Biochemist: A lone tryptophan marks this site, a patch of helices and loops on a PilT protein domain protein from Pseudomonadota.

The target sequence is: MSGKYLVDTHILLWVLNADSRLSDHHRDIFLAGREVIISAVSVAEIAIKKSIGKVTLTGDVVDILRSNGIPILGINELHAARLEHLPLHHRDPFDRLLVAQAQIEGLTLVTADRQFSSYDVALV

The binder, a nanobody, starts as: EVQLVESGGGVVQPGGSLRLSCAASGFSISRAILYWYRQAAGIERELIASIAIANLKYYVDSVKGRFTISRDNSENTMYLQMNSLRAEDTGLYYCTATEGRRVSPDGTELYTYWGQGTLVTVSS

Predicted complex (target, then binder):
Amino acid sequence: MSGKYLVDTHILLWVLNADSRLSDHHRDIFLAGREVIISAVSVAEIAIKKSIGKVTLTGDVVDILRSNGIPILGINELHAARLEHLPLHHRDPFDRLLVAQAQIEGLTLVTADRQFSSYDVALV
Amino acid sequence: EVQLVESGGGVVQPGGSLRLSCAASGFSISRAILYWYRQAAGIERELIASIAIANLKYYVDSVKGRFTISRDNSENTMYLQMNSLRAEDTGLYYCTATEGRRVSPDGTELYTYWGQGTLVTVSS
Repeated sequence: MSGKYLVDTHILLWVLNADSRLSDHHRDIFLAGREVIISAVSVAEIAIKKSIGKVTLTGDVVDILRSNGIPILGINELHAARLEHLPLHHRDPFDRLLVAQAQIEGLTLVTADRQFSSYDVALV
Repeated sequence: EVQLVESGGGVVQPGGSLRLSCAASGFSISRAILYWYRQAAGIERELIASIAIANLKYYVDSVKGRFTISRDNSENTMYLQMNSLRAEDTGLYYCTATEGRRVSPDGTELYTYWGQGTLVTVSS
């Protein structure tokens, strides 16, 4: 139970919106003082979805993350270049970037999406 | 029946402190987003602080660094610690809760509850 957690976009939204789909296990990762990280990829995905009316969220996600001491992981060239070598299990470029970041940075990915189990990445 | 009951309001001098409580019944706060609003005379209610499921906290600029929102899930109670109080903090303070309830296997609806308010007066 050590190391840092990279939380996928849906888990973050479920936490912020009190969505009942959030499992007690994933909620407890946030509550236990674990080192939780949010990708700039997820920030971008949320911003796009808000701009087209597909997500409603009270407040600004970056302000919420920063105010709570949750680091935002930027995208660098190593993350981007890894995409060339990922198996094609996902078509969603946001999900593929999260996997790439988790692999490069050695992070455990927090997700409810079972498709992530097809990658060489630690999951919870 | 869902109820939110605020307490802890009173009269304090500028620079003083108060701790407000919001006791919830009829639902569990552990899976809700909890808010404090305040209303000065003749003005619309304004959001001042919130705490989400994972203890993610938000404060408006006018109270940052002076107010602290918290919750105790075992007591089903939310708190607002107010320090360095100013005259402009005078108002009626409401607690509010929003919970998601699953209404179908894939659907969640949001329900919002309000308390009746507790009065805070900051005067010399």

How do they meet?

Structural biologist: Mainly through the binder's CDR2 loop, with help from CDR1 and CDR3. All structures and binding effects here come from computational prediction, not from experiments. Numbering runs sequentially along each chain, without an antibody scheme. Each step is compared with the parent sequence, the best design so far.

Biochemist: What does p.Asn55Trp do in CDR2?

Structural biologist: It is predicted to diminish binding. Binder Asn55 rests against target Leu31, whereas the tryptophan variant cannot be placed reliably. The large ring may be hard to accommodate, and Asn55 stays.

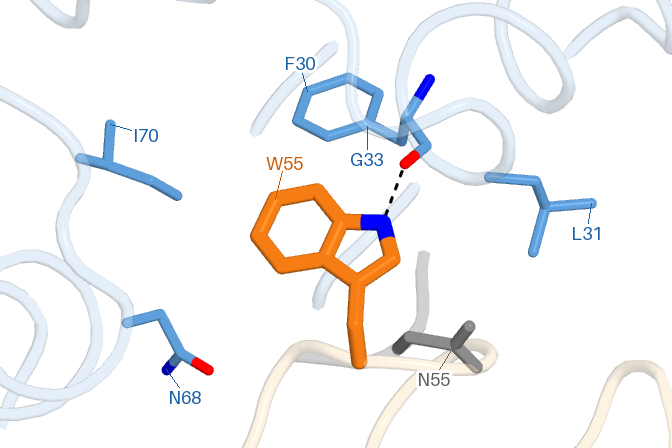
Binder p.Asn55Trp, with the old side chain gray, the new one orange, and target residues including Phe30 and Leu31 blue. The close-ups each come from a single predicted structure, whose polar contacts are dashed; the description keeps to bonds found in a majority of the models.

Biochemist: And next door, p.Leu56Lys?

Structural biologist: Predicted affinity falls, so leucine remains. Binder Leu56 packs against target Val15 and Asn68. The variant's pose is uncertain, but a charge plausibly suits this partly nonpolar surface poorly.

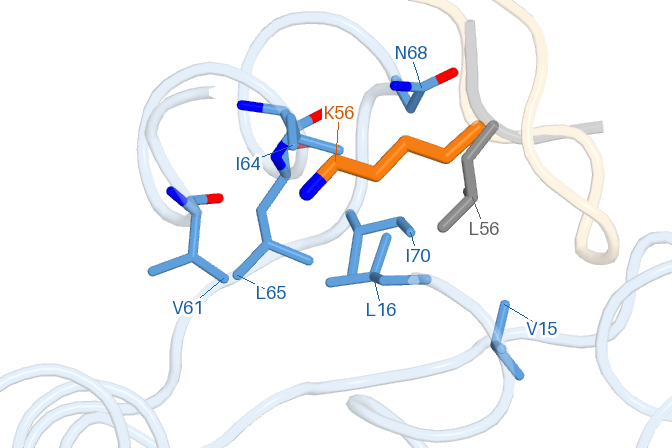
Binder p.Leu56Lys, laid onto the earlier design's pose, with target Val15, Asn68 and Ile70.

Biochemist: What about p.Leu56Ile?

Structural biologist: It is predicted to be harmless, but brings no gain and is not kept. No dependable pose shows whether isoleucine retains the contacts with target Val15 and Asn68. Set beside lysine, it suggests that hydrophobic character matters more than exact branching.

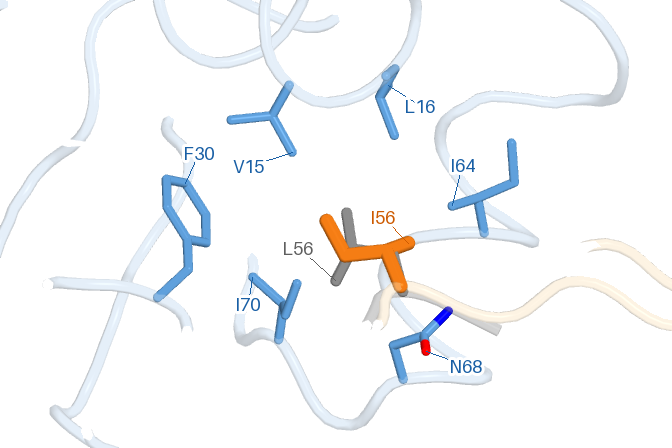
Binder p.Leu56Ile with target Val15, Phe30, Asn68 and Ile70.

Biochemist: How does p.Gly100Ser fare in CDR3?

Structural biologist: Predicted affinity is about unchanged, and glycine stays. Binder Gly100 only grazes target Ala18 and Ser20. A small side chain seems tolerable, though the serine variant's contacts are unresolved.

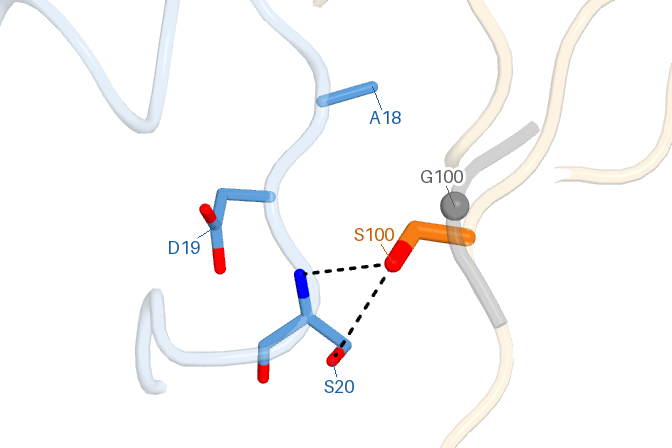
Binder p.Gly100Ser with target Ala18, Asp19 and Ser20.

Biochemist: Back in CDR2, what follows from p.Ile53Tyr?

Structural biologist: That variant is a poorer predicted binder and is set aside. Binder Ile53 lies against target Ala18 and Arg27. Tyrosine may be too bulky there, but without a trustworthy pose that is only an inference.

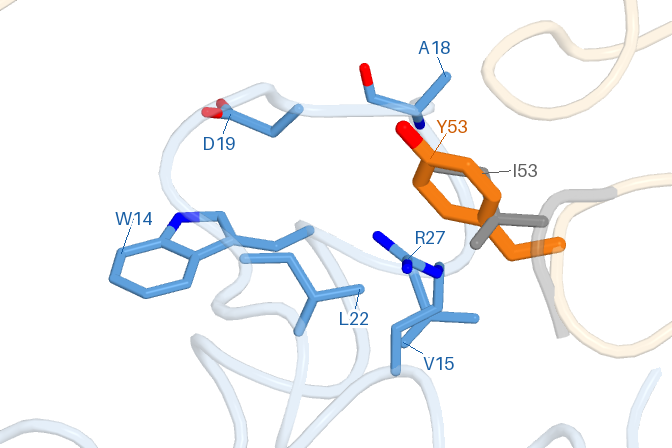
Binder p.Ile53Tyr with target Trp14, Ala18, Leu22 and Arg27.

Biochemist: And p.Arg102Pro in CDR3?

Structural biologist: It is predicted to boost binding and enters the parent sequence. The arginine hardly reaches target Ser20, while proline packs against it, and binder Thr108 gains a hydrogen bond to that serine's backbone. Proline restricts backbone motion, so it may steady CDR3 against the target loop.

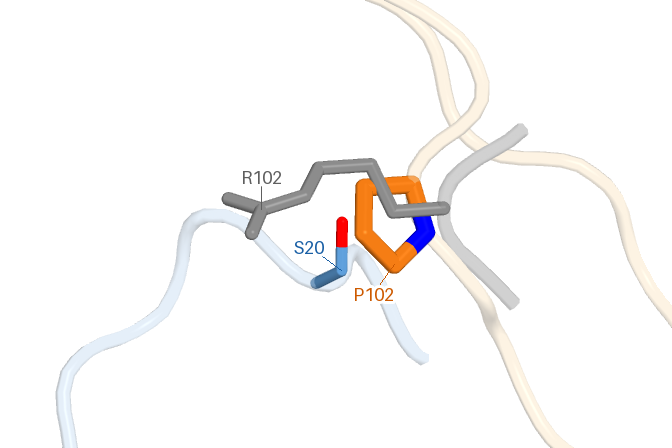
Binder p.Arg102Pro with target Ser20.

Biochemist: What happens in CDR1 with p.Ile33Leu?

Structural biologist: Expected binding stays about level, so Ile33 is retained. Both isomers lean on target Asn17 and Ala18, and rearranging the same nonpolar atoms apparently offers nothing new.

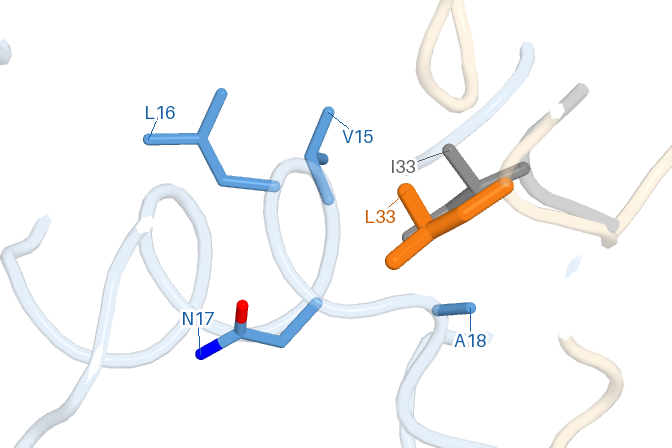
Binder p.Ile33Leu with target Leu16, Asn17 and Ala18.

Biochemist: How about p.Ile53Leu?

Structural biologist: It is predicted to be neutral and is not adopted. Isoleucine contacts target Ala18 and Arg27. Leucine contacts target Val15, Ala18 and Leu22, and forms a hydrogen bond between its backbone and that of Val15. The contacts shift without an evident net benefit.

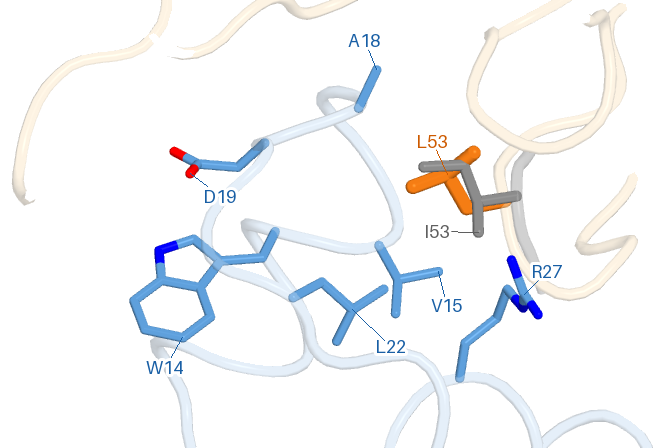
Binder p.Ile53Leu with target Val15, Ala18, Leu22 and Arg27.

Biochemist: And p.Asn55Val?

Structural biologist: Predicted affinity holds roughly steady, and asparagine stays. Valine keeps the contact with target Leu31. Elsewhere, binder Gly100 gains backbone hydrogen bonds to target Ala18 and Ser20, and binder Pro102 meets target Arg21. However, binder Ala54, Leu56 and Tyr58 lose touch with target Phe30, Leu16 and Gly59, respectively. The gains and losses may cancel.

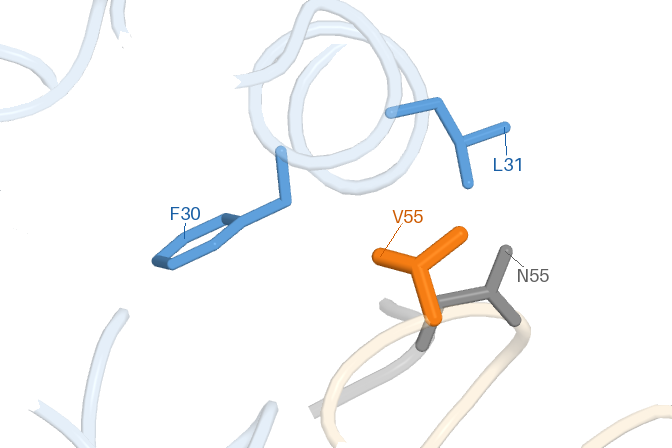
Binder p.Asn55Val with target Phe30 and Leu31.

Biochemist: What does p.Ile33Thr do?

Structural biologist: This variant is expected to be a much stronger binder and becomes the parent sequence. Where isoleucine packs against target Asn17 and Ala18, threonine hydrogen-bonds to the backbone of target Leu16. Binder Gly100 gains backbone hydrogen bonds with target Asn17 and Ala18, and binder Tyr35 reaches target Thr58. Binder Leu56, Tyr58 and Pro102 give up packing with target Leu16, Gly59 and Ser20, respectively. A smaller, polar side chain probably suits this exposed backbone better than isoleucine or leucine, letting CDR3 settle alongside.

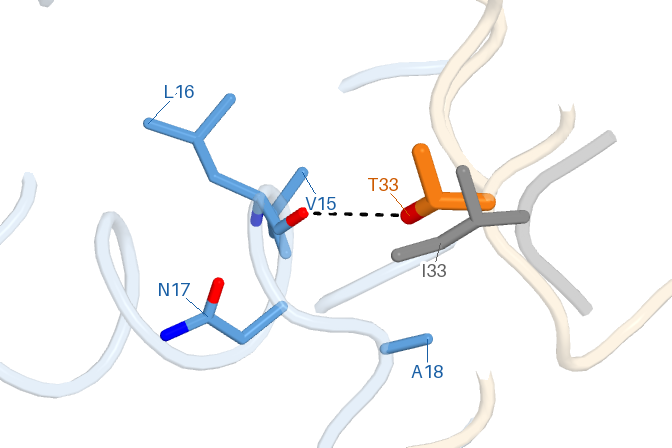
Binder p.Ile33Thr with target Leu16, Asn17 and Ala18.

Biochemist: And p.Ile53Leu on this parent sequence?

Structural biologist: Here it is predicted to be helpful, and it is carried forward. Both side chains touch target Val15, Ala18 and Leu22, so their own contacts don't explain the gain, though binder Ala52 now meets target Leu16. Since the same substitution is neutral alongside binder Ile33, its value seems to depend on Thr33.

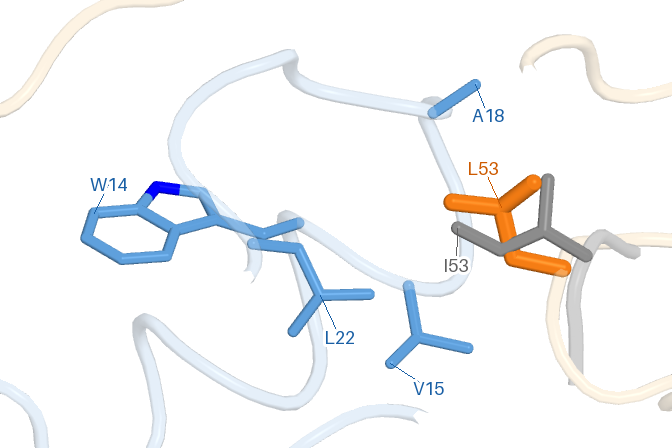
Binder p.Ile53Leu with target Trp14, Val15, Ala18 and Leu22.

Biochemist: What comes of p.Gly107Leu in CDR3?

Structural biologist: It is predicted to be harmful, so glycine remains. Leucine preserves the backbone hydrogen bond to target Arg21 and adds packing against target Lys54, which leaves the loss unexplained. Perhaps the loop needs a backbone shape that glycine adopts more easily.

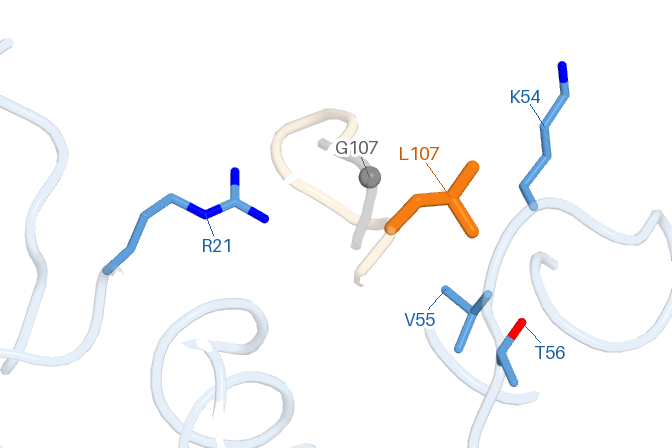
Binder p.Gly107Leu with target Arg21 and Lys54.

Biochemist: How does p.Gly100Arg compare?

Structural biologist: Predicted affinity falls sharply, and the substitution is dropped. Glycine pairs its backbone with those of target Asn17, Ala18 and Ser20. Arginine keeps the latter two and touches target Asp19, but loses the Asn17 bond. Binder Leu53 also parts from target Leu22, and binder Pro102 and Ser104 lose contacts with target Arg21. With serine tolerated in an earlier parent sequence, arginine's bulk or charge is the likely problem.

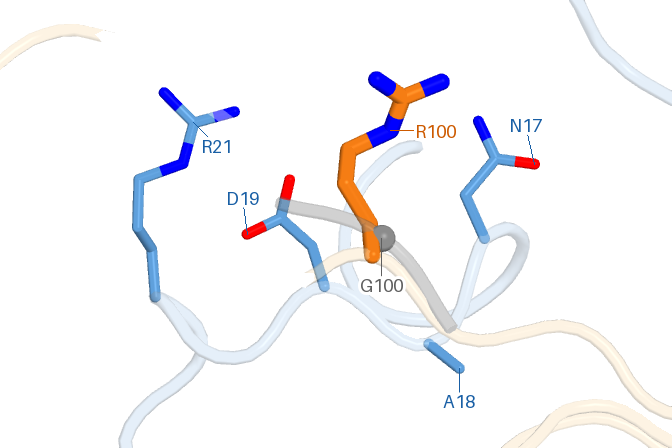
Binder p.Gly100Arg with target Asn17, Ala18, Asp19 and Arg21.

Biochemist: And p.Ala52Thr in CDR2?

Structural biologist: Modelled binding is much the same, so alanine stays. Alanine sits against target Leu16, while threonine only brushes it and Val15. Binder Leu53, Ala54 and Asp106 gain contacts with target Arg27, Val15 and Lys49, respectively, while binder Tyr35 and Tyr58 lose target Thr58 and Asp63. Binder Thr33 also loses its hydrogen bond, suggesting that this bond alone does not account for that residue's benefit.

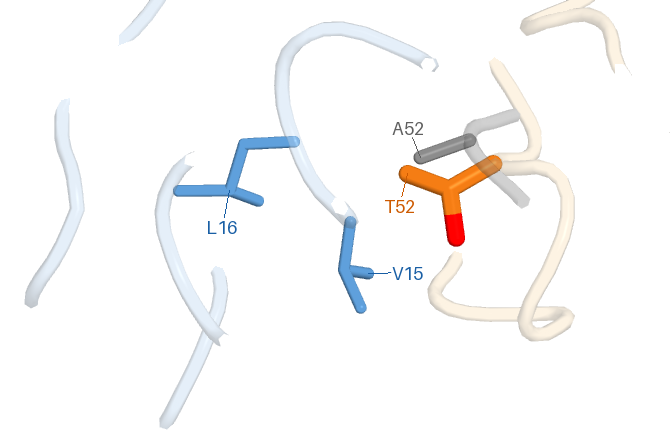
Binder p.Ala52Thr with target Val15 and Leu16.

Biochemist: What about p.Leu110Glu in CDR3?

Structural biologist: The variant is expected to be a far weaker binder and is not kept. Leucine packs against target Asn17 and Thr56, whereas glutamate scarcely reaches Asn17. Binder Gly100 loses its backbone bond to that asparagine too. New contacts from binder Pro105, Asp106 and Thr108 to target His10, Lys49 and Asn17, respectively, apparently cannot compensate. Leucine's nonpolar packing may help hold CDR3 in register.

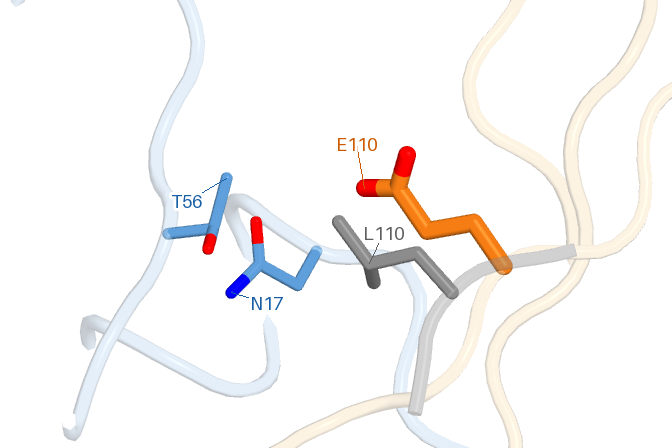
Binder p.Leu110Glu with target Asn17 and Thr56.

Biochemist: Which design ranks highest overall?

Structural biologist: The one carrying p.Ile33Thr, p.Ile53Leu and p.Arg102Pro. It is a far better predicted binder than the start, with a confidently modelled interface.

Its sequence is: EVQLVESGGGVVQPGGSLRLSCAASGFSISRATLYWYRQAAGIERELIASIALANLKYYVDSVKGRFTISRDNSENTMYLQMNSLRAEDTGLYYCTATEGRPVSPDGTELYTYWGQGTLVTVSS

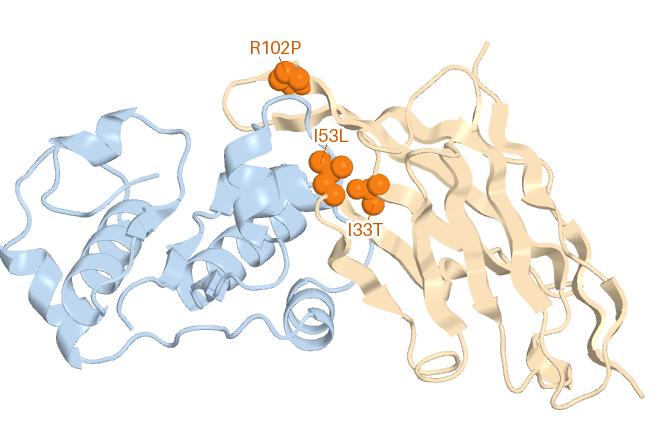
The whole final complex, target pale blue and binder pale orange, with the side chains from p.Ile33Thr, p.Ile53Leu and p.Arg102Pro as orange spheres.

Biochemist: So what does this target want from a binder?

Structural biologist: The predictions favor nonpolar packing beside close backbone pairing. In CDR2, medium-sized aliphatic side chains suit the surface: binder Leu53 covers target Val15, Ala18 and Leu22, and binder Leu56 covers target Val15, Phe30, Asn68 and Ile70. In CDR1, they favor small, polar Thr33 beside the backbone of target Leu16.

In CDR3, they favor Gly100 bonding with the backbones of target Asn17, Ala18 and Ser20, Pro102 and Gly107 at target Arg21, and hydrophobic Leu110 against target Asn17 and Thr56. Binder Ser104, Pro105 and Thr108 add hydrogen bonds to that same arginine.

On the binder, they argue against large aromatics at 53 and 55, lysine at 56, leucine at 107, and above all arginine at 100 or glutamate at 110, both of which cost the backbone pairing with target Asn17.